The target is a PadR family transcriptional regulator from Glutamicibacter.

Target sequence: MLEQREKIATNIRKGVLEYCVLGSLASEDKYGLELAEELTKLHLTAGEGSLYPLLARMKTAGLVETRWEEGGAGRKRKYYSITDRGRVMLKEFRAVWADITEQVEQLLGGQDGEAS

Starting minibinder sequence: SRIERLFRFAAEEALADNRELRERGEASPEVSVDEVISLFERYPGRENLEELLRSLAFLRSEYPDASEVLDFIEDELRRLLARAQ

Here is the predicted structure of the unmutated complex.
């Protein structure tokens, strides 16, 4: 039961993971491991692999960009930021998600769960 | 595991960073691997170090031309393992 629920959740999370990255970066810029830790704690993973290939693809698509900054002790850290294109995509996602949620509720909750 | 997942992210990012810096004539393995080493500080213990070393073997097979950076990471992990007793 719990294992089956996690499989369902994993599949759904895969479909929204890119936009969760954008949402996190819209809140503030983050360095790579910080972002990876945040998403992993929320069980927002890319299946069995790491999140790096996703971030690399998002950078190539122009949804995020990177910059080097001096961290503590003179270290350089690579920060990820959302781009203007990324913000447009996040806005589009929010509209699509609202529509999909309504459609799913109409089939599952609106017909069976509306009386409750 | 969580630590293995985070290690692979940090290592893959370090490999990509090292490639980018090398193309600019500024390669510095120590700078690009600091996040891998900081991960161990968050998840300490001999068992975790041994898991990371096993994960490194997998990365060597996936990135055969990144041996210089992976060697540096391995040396640092083994040094930490020796001190952890």

However plausible they look, the structures and binding effects described here were computed, not measured.

The first trial, E13K+R42P, gave a large predicted loss. In the starting binder, E13 on helix 1 lay against target Y52 and hydrogen-bonded to target Y80, while R42 on helix 2 formed a salt bridge with target E37. The variant could not be placed reliably on the target. Either the charge reversal or a proline disrupting the helix and its salt bridge could have been responsible.

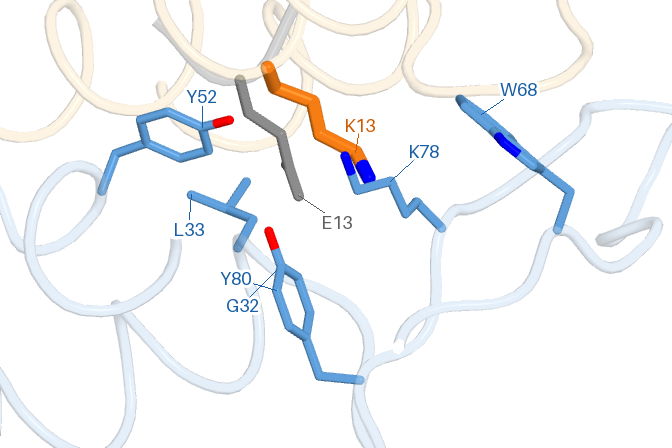
E13K overlaid on the earlier pose near target Y52, K78 and Y80, with the old side chain gray, the new one orange and target residues blue. Throughout, dashed lines are the polar contacts of just the one model drawn; the text goes by what most predictions agree on, which may be fewer bonds.

F9R+E13Q was strongly disfavored by the calculation, and its binding position was uncertain. Binder F9 had nestled among target G32, L33, A36, L51, Y52 and L55. This mostly nonpolar patch probably suited a charged arginine poorly, though the substitution at 13 may also have contributed.

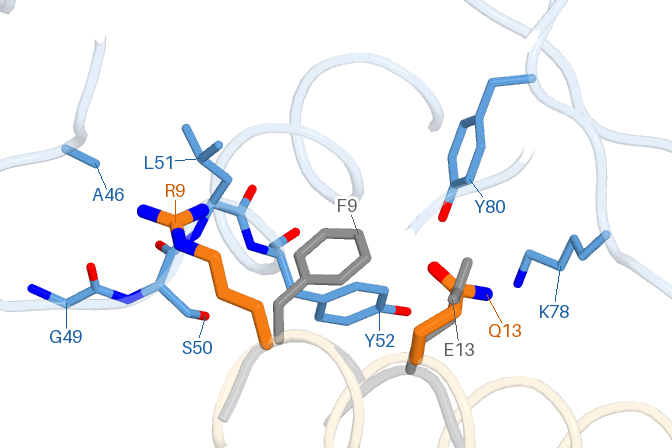
F9R+E13Q overlaid on the earlier pose, with target L51, Y52, K78 and Y80.

With A16S, predicted binding was essentially unchanged. Serine kept alanine's contact with target Y52 and added a hydrogen bond to it, which perhaps only repaid the cost of taking the hydroxyl out of water. The binder retained A16.

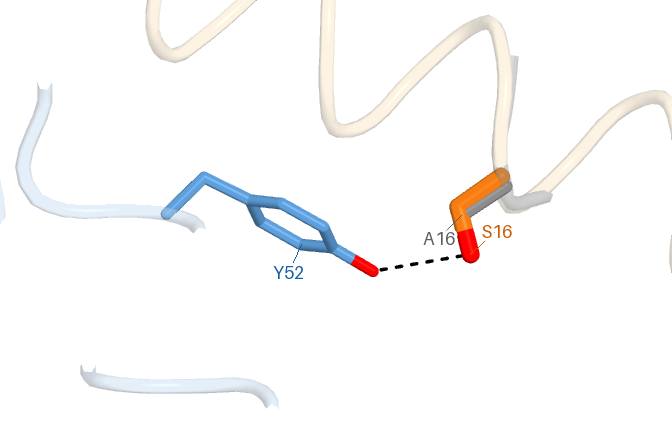
A16S beside target Y52.

F9L+D17Y underperformed the starting design by a wide margin in silico. It removed both the aromatic ring at the nonpolar patch and the carboxylate that paired with target K78. No trustworthy model of the complex emerged to show what the replacements did.

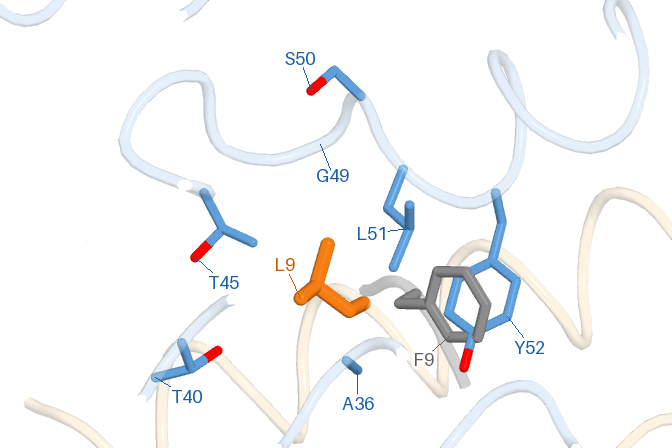
F9L near target A36, L51 and Y52.

D17N+S38E produced a predicted gain and became the best design so far. Binder N17 stayed against target W68, with a hydrogen bond to target K78 replacing the salt bridge. Where S38 had only grazed target L33, the longer E38 rested against target Y31 and L33, hydrogen-bonded to that tyrosine and formed a salt bridge with target R77. The extra reach offered a plausible explanation, but neither substitution was tested alone.

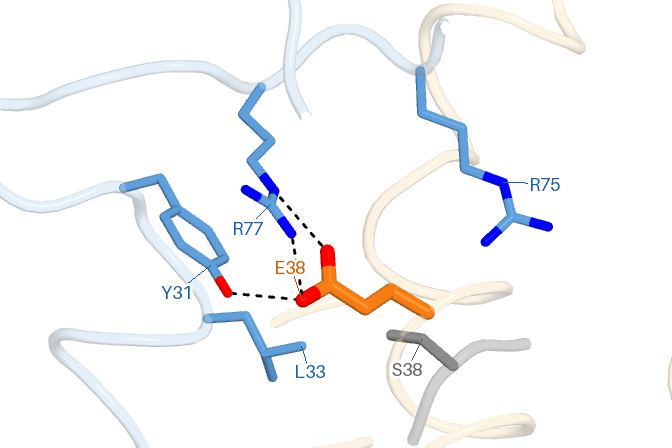
S38E with target Y31, L33, R75 and R77.

On that new background, E35D+R42F made predicted binding much weaker. Binder E35 had touched target Y31 and L33 and hydrogen-bonded to the target backbone at L33 and K78. Aspartate, one carbon shorter, made only a salt bridge with target R77. F42 found no lasting contact to replace arginine's bonds to target Y31 and E37, and binder E38 also lost hold of that tyrosine.

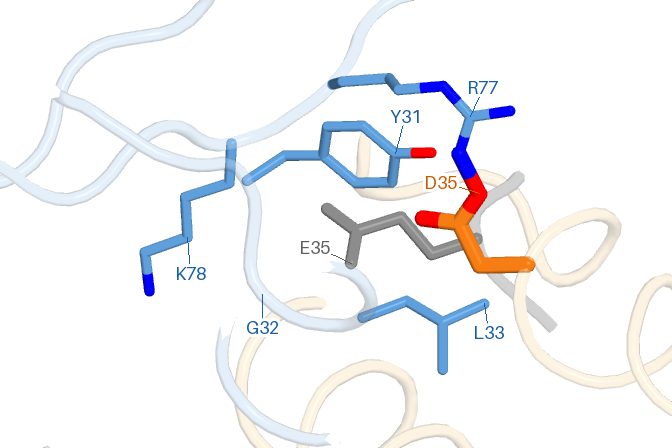
E35D with target Y31, G32, L33, R77 and K78.

V31P+D34G was predicted to stabilize the complex, and both substitutions were carried forward. Binder P31 stayed against target K76 and gained a hydrogen bond between their backbones. G34 gave up aspartate's bond to that residue and only brushed target R75, while binder E20 and L21 came to rest on target W68. Proline and glycine both change backbone preferences, so the pair may have adjusted how the helices met the target.

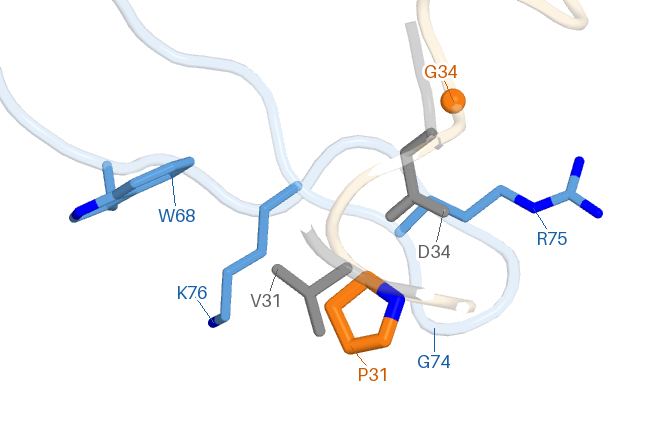
V31P+D34G near target W68, R75 and K76.

L21F outperformed that design in silico and became the best design so far. Like leucine, the phenylalanine on helix 1 touched target W68 and K76, but its broad ring probably fitted better against the tryptophan and the lysine's hydrocarbon stem. Elsewhere, binder E35 gained a hydrogen bond to the backbone of target G32 and binder E41 paired with target R75, while binder R5 lost its contacts.

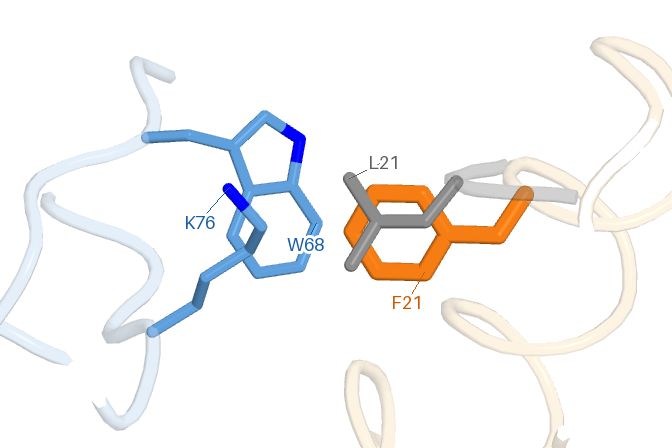
L21F beside target W68 and K76.

R8P brought a predicted loss. Neither residue made a persistent contact with the target, so the cost was probably indirect. Proline lacks the backbone NH that a helix uses for hydrogen bonding, and here it sat in helix 1, right beside binder F9.

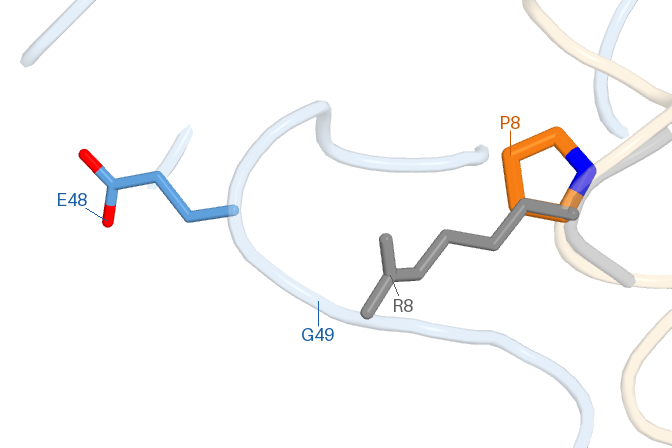
R8P with target E48 and G49.

The calculation strongly disfavored L6V+E20G and gave no dependable placement for it. Binder L6 had leaned on target A36 and E37, while E20 had hydrogen-bonded to target W68 and paired with target K78. Both replacements were smaller and less inclined to form helices, so either lost contacts or a less stable helix 1 could explain the result.

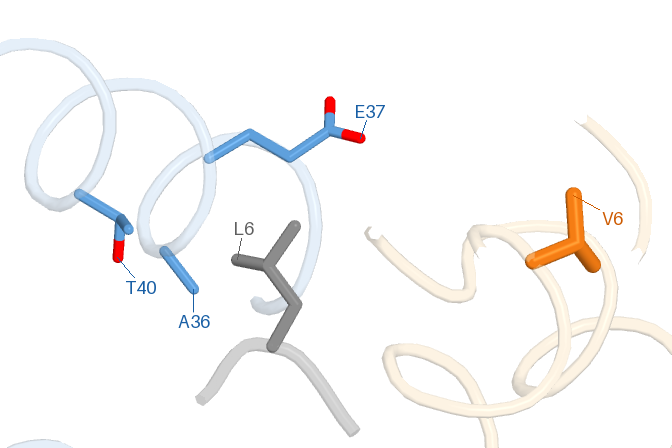
L6V overlaid on the earlier pose, with target A36, E37 and T40.

For N17I+E35L, predicted binding was far weaker. Binder I17 still touched target W68 but lost the hydrogen bond to target K78. L35 sat against target G32 and L33 without any of glutamate's bonds to the target backbone. Nonpolar contact apparently could not replace the polar interactions at one or both sites.

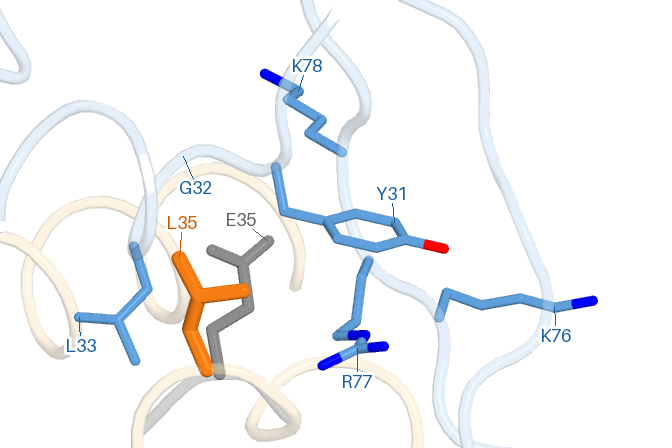
E35L with target Y31, G32, L33 and K78.

F9Q+E35I led to a large predicted loss. Of the target patch that F9 had covered, glutamine reached only L51. Binder I35 touched target L33 and bonded to target Y31 through its own backbone, but its side chain could form no hydrogen bonds. The bond between binder E13 and target Y80 also disappeared.

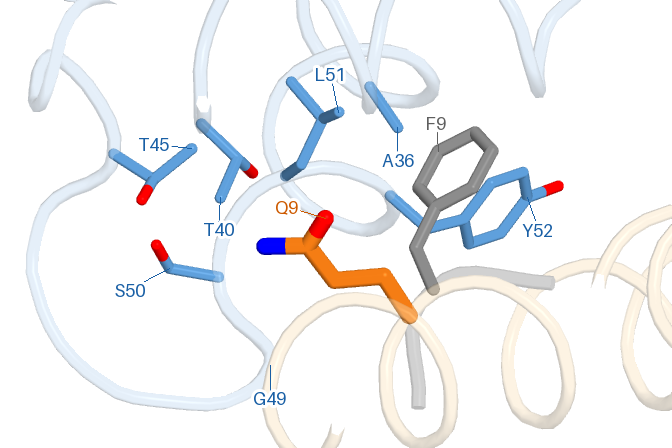
F9Q near target A36, L51 and Y52.

E35Y, made alone, was predicted to destabilize the complex greatly. Tyrosine kept the contacts with target Y31 and R77 and a hydrogen bond to the backbone of target K78. It lost the backbone bonds to target G32 and L33, along with the packing against that leucine. This suggested that glutamate's length and two acceptor oxygens let it link two stretches of target backbone, consistent with the earlier variants carrying aspartate, leucine or isoleucine here.

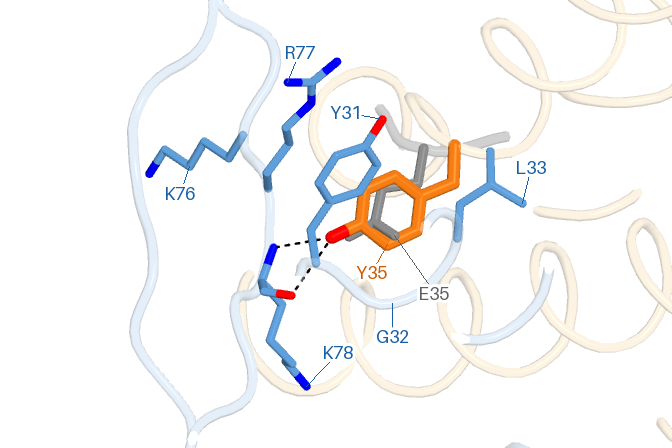
E35Y with target Y31, G32, L33, R77 and K78.

F21R underperformed the best design so far in silico. Arginine did not settle against target W68 and K76 as phenylalanine had, and binder E20 lost its hydrogen bond to that tryptophan. A flexible, positive side chain was probably a poor match so near a target lysine.

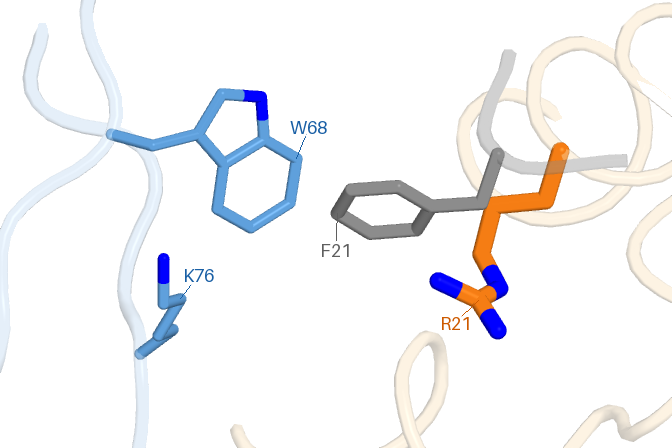
F21R with target W68 and K76.

F21M+E41R was disfavored by the calculation. Methionine kept contact with target W68 but not K76. On helix 2, R41 put a positive charge beside target R75, turning a salt bridge into a likely repulsion. Binder E35 also lost its bonds to the target backbone at G32 and L33, leaving several possible causes.

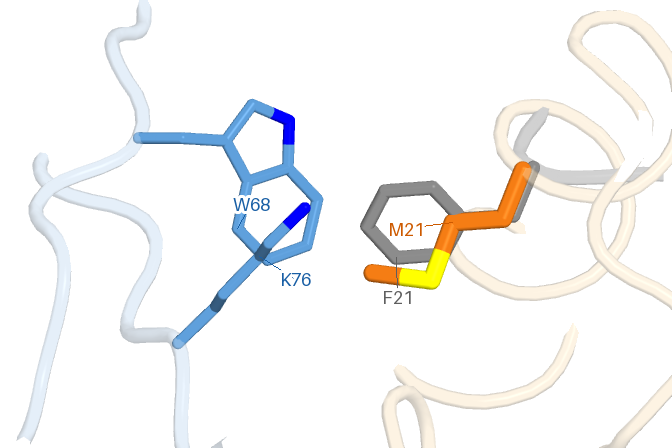
F21M with target W68 and K76.

E38Q+L39R gave much weaker predicted binding. Although similar to glutamate in size, the neutral Q38 held none of its contacts with target Y31, L33 and R77. Binder R39 exchanged leucine's contact with target L33 for a salt bridge with target E37, which apparently did not make up for the losses.

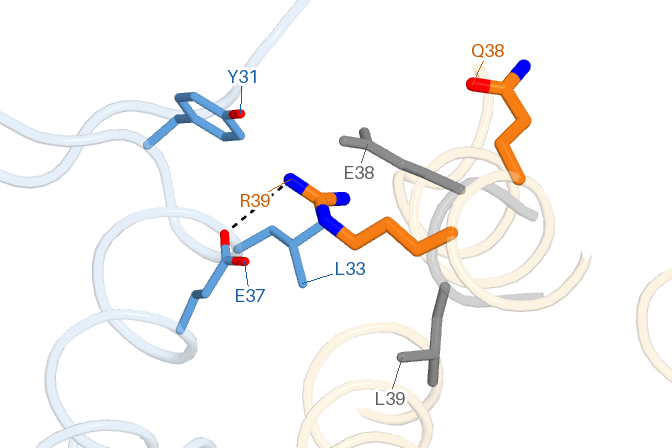
E38Q+L39R near target Y31, L33 and E37, with the old binder overlaid on the new pose.

With E41L+Y43H, the predicted loss was large. Binder E41 had paired with target R75, and Y43, in the loop after helix 2, had hydrogen-bonded to target E37. Neither replacement engaged the target consistently. Binder E35 again lost its bonds to target G32 and L33, suggesting that the disturbance spread along the helix.

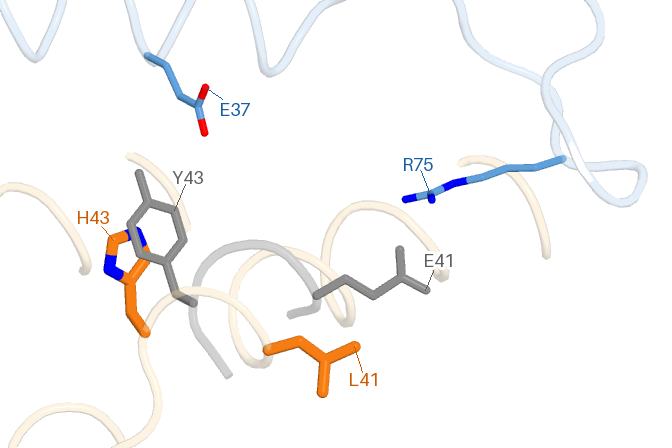
E41L+Y43H with target E37 and R75.

E35D+E38P fell far short of the best design so far in silico. Binder D35 touched target Y31 and L33 and paired with target R77, yet made no hydrogen bonds to the target backbone. P38 only skimmed target R77, lost glutamate's bond to target Y31 and may have distorted helix 2.

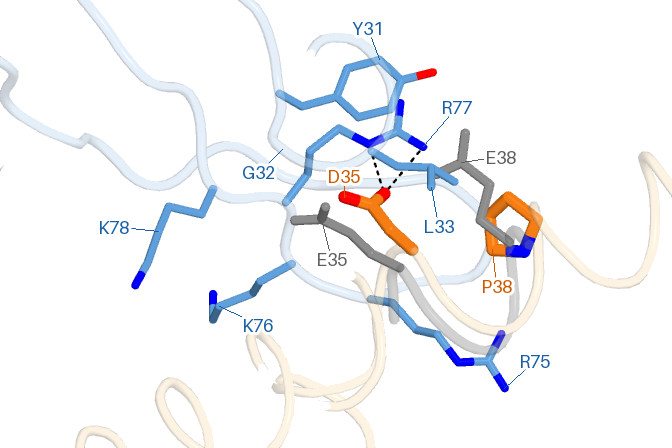
E35D+E38P with target Y31, G32, L33, R77 and K78.

The best design overall carried D17N+L21F+V31P+D34G+S38E. Its predicted binding was much stronger than that of the starting design, and its interface was modelled with confidence.

Final sequence: SRIERLFRFAAEEALANNREFRERGEASPEPSVGEVIELFERYPGRENLEELLRSLAFLRSEYPDASEVLDFIEDELRRLLARAQ

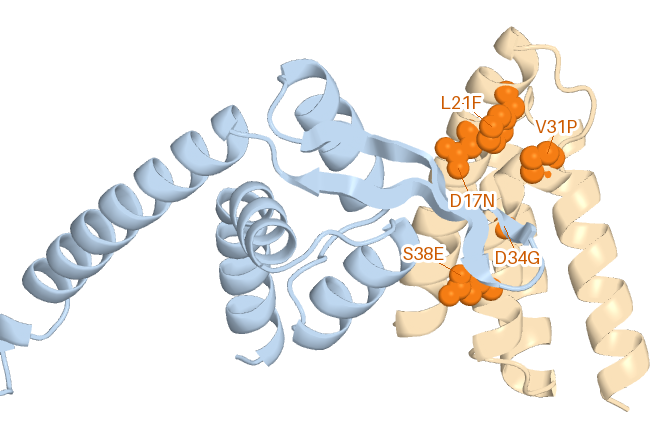
The final complex, with the target pale blue, the binder pale orange and side chains that differ from the start as orange spheres.

Against this target, the predictions favored two aromatic anchors on helix 1: F9 in the patch around target A36, L51, Y52 and L55, and F21 against target W68 and K76. Between them, polar binder residues E13, N17 and E20 bonded to target Y80, K78 and W68. On helix 2, they favored glutamate at 35 to reach the target backbone at G32, L33 and K78, and glutamates at 38 and 41 facing target R77 and R75. The P31 and G34 pair was also favored, while binder L39 covered target L33, and binder R42 and Y43 engaged target E37.

The evidence was clearest for F21 and E35, where single substitutions isolated the effect, and the other preferences rested on paired changes. The calculation disfavored variants that removed either aromatic anchor, replaced E35 with a shorter, nonpolar or aromatic residue, brought positive charge near the target's basic strand from R75 to K78, or put proline at binder helix positions 8, 38 or 42.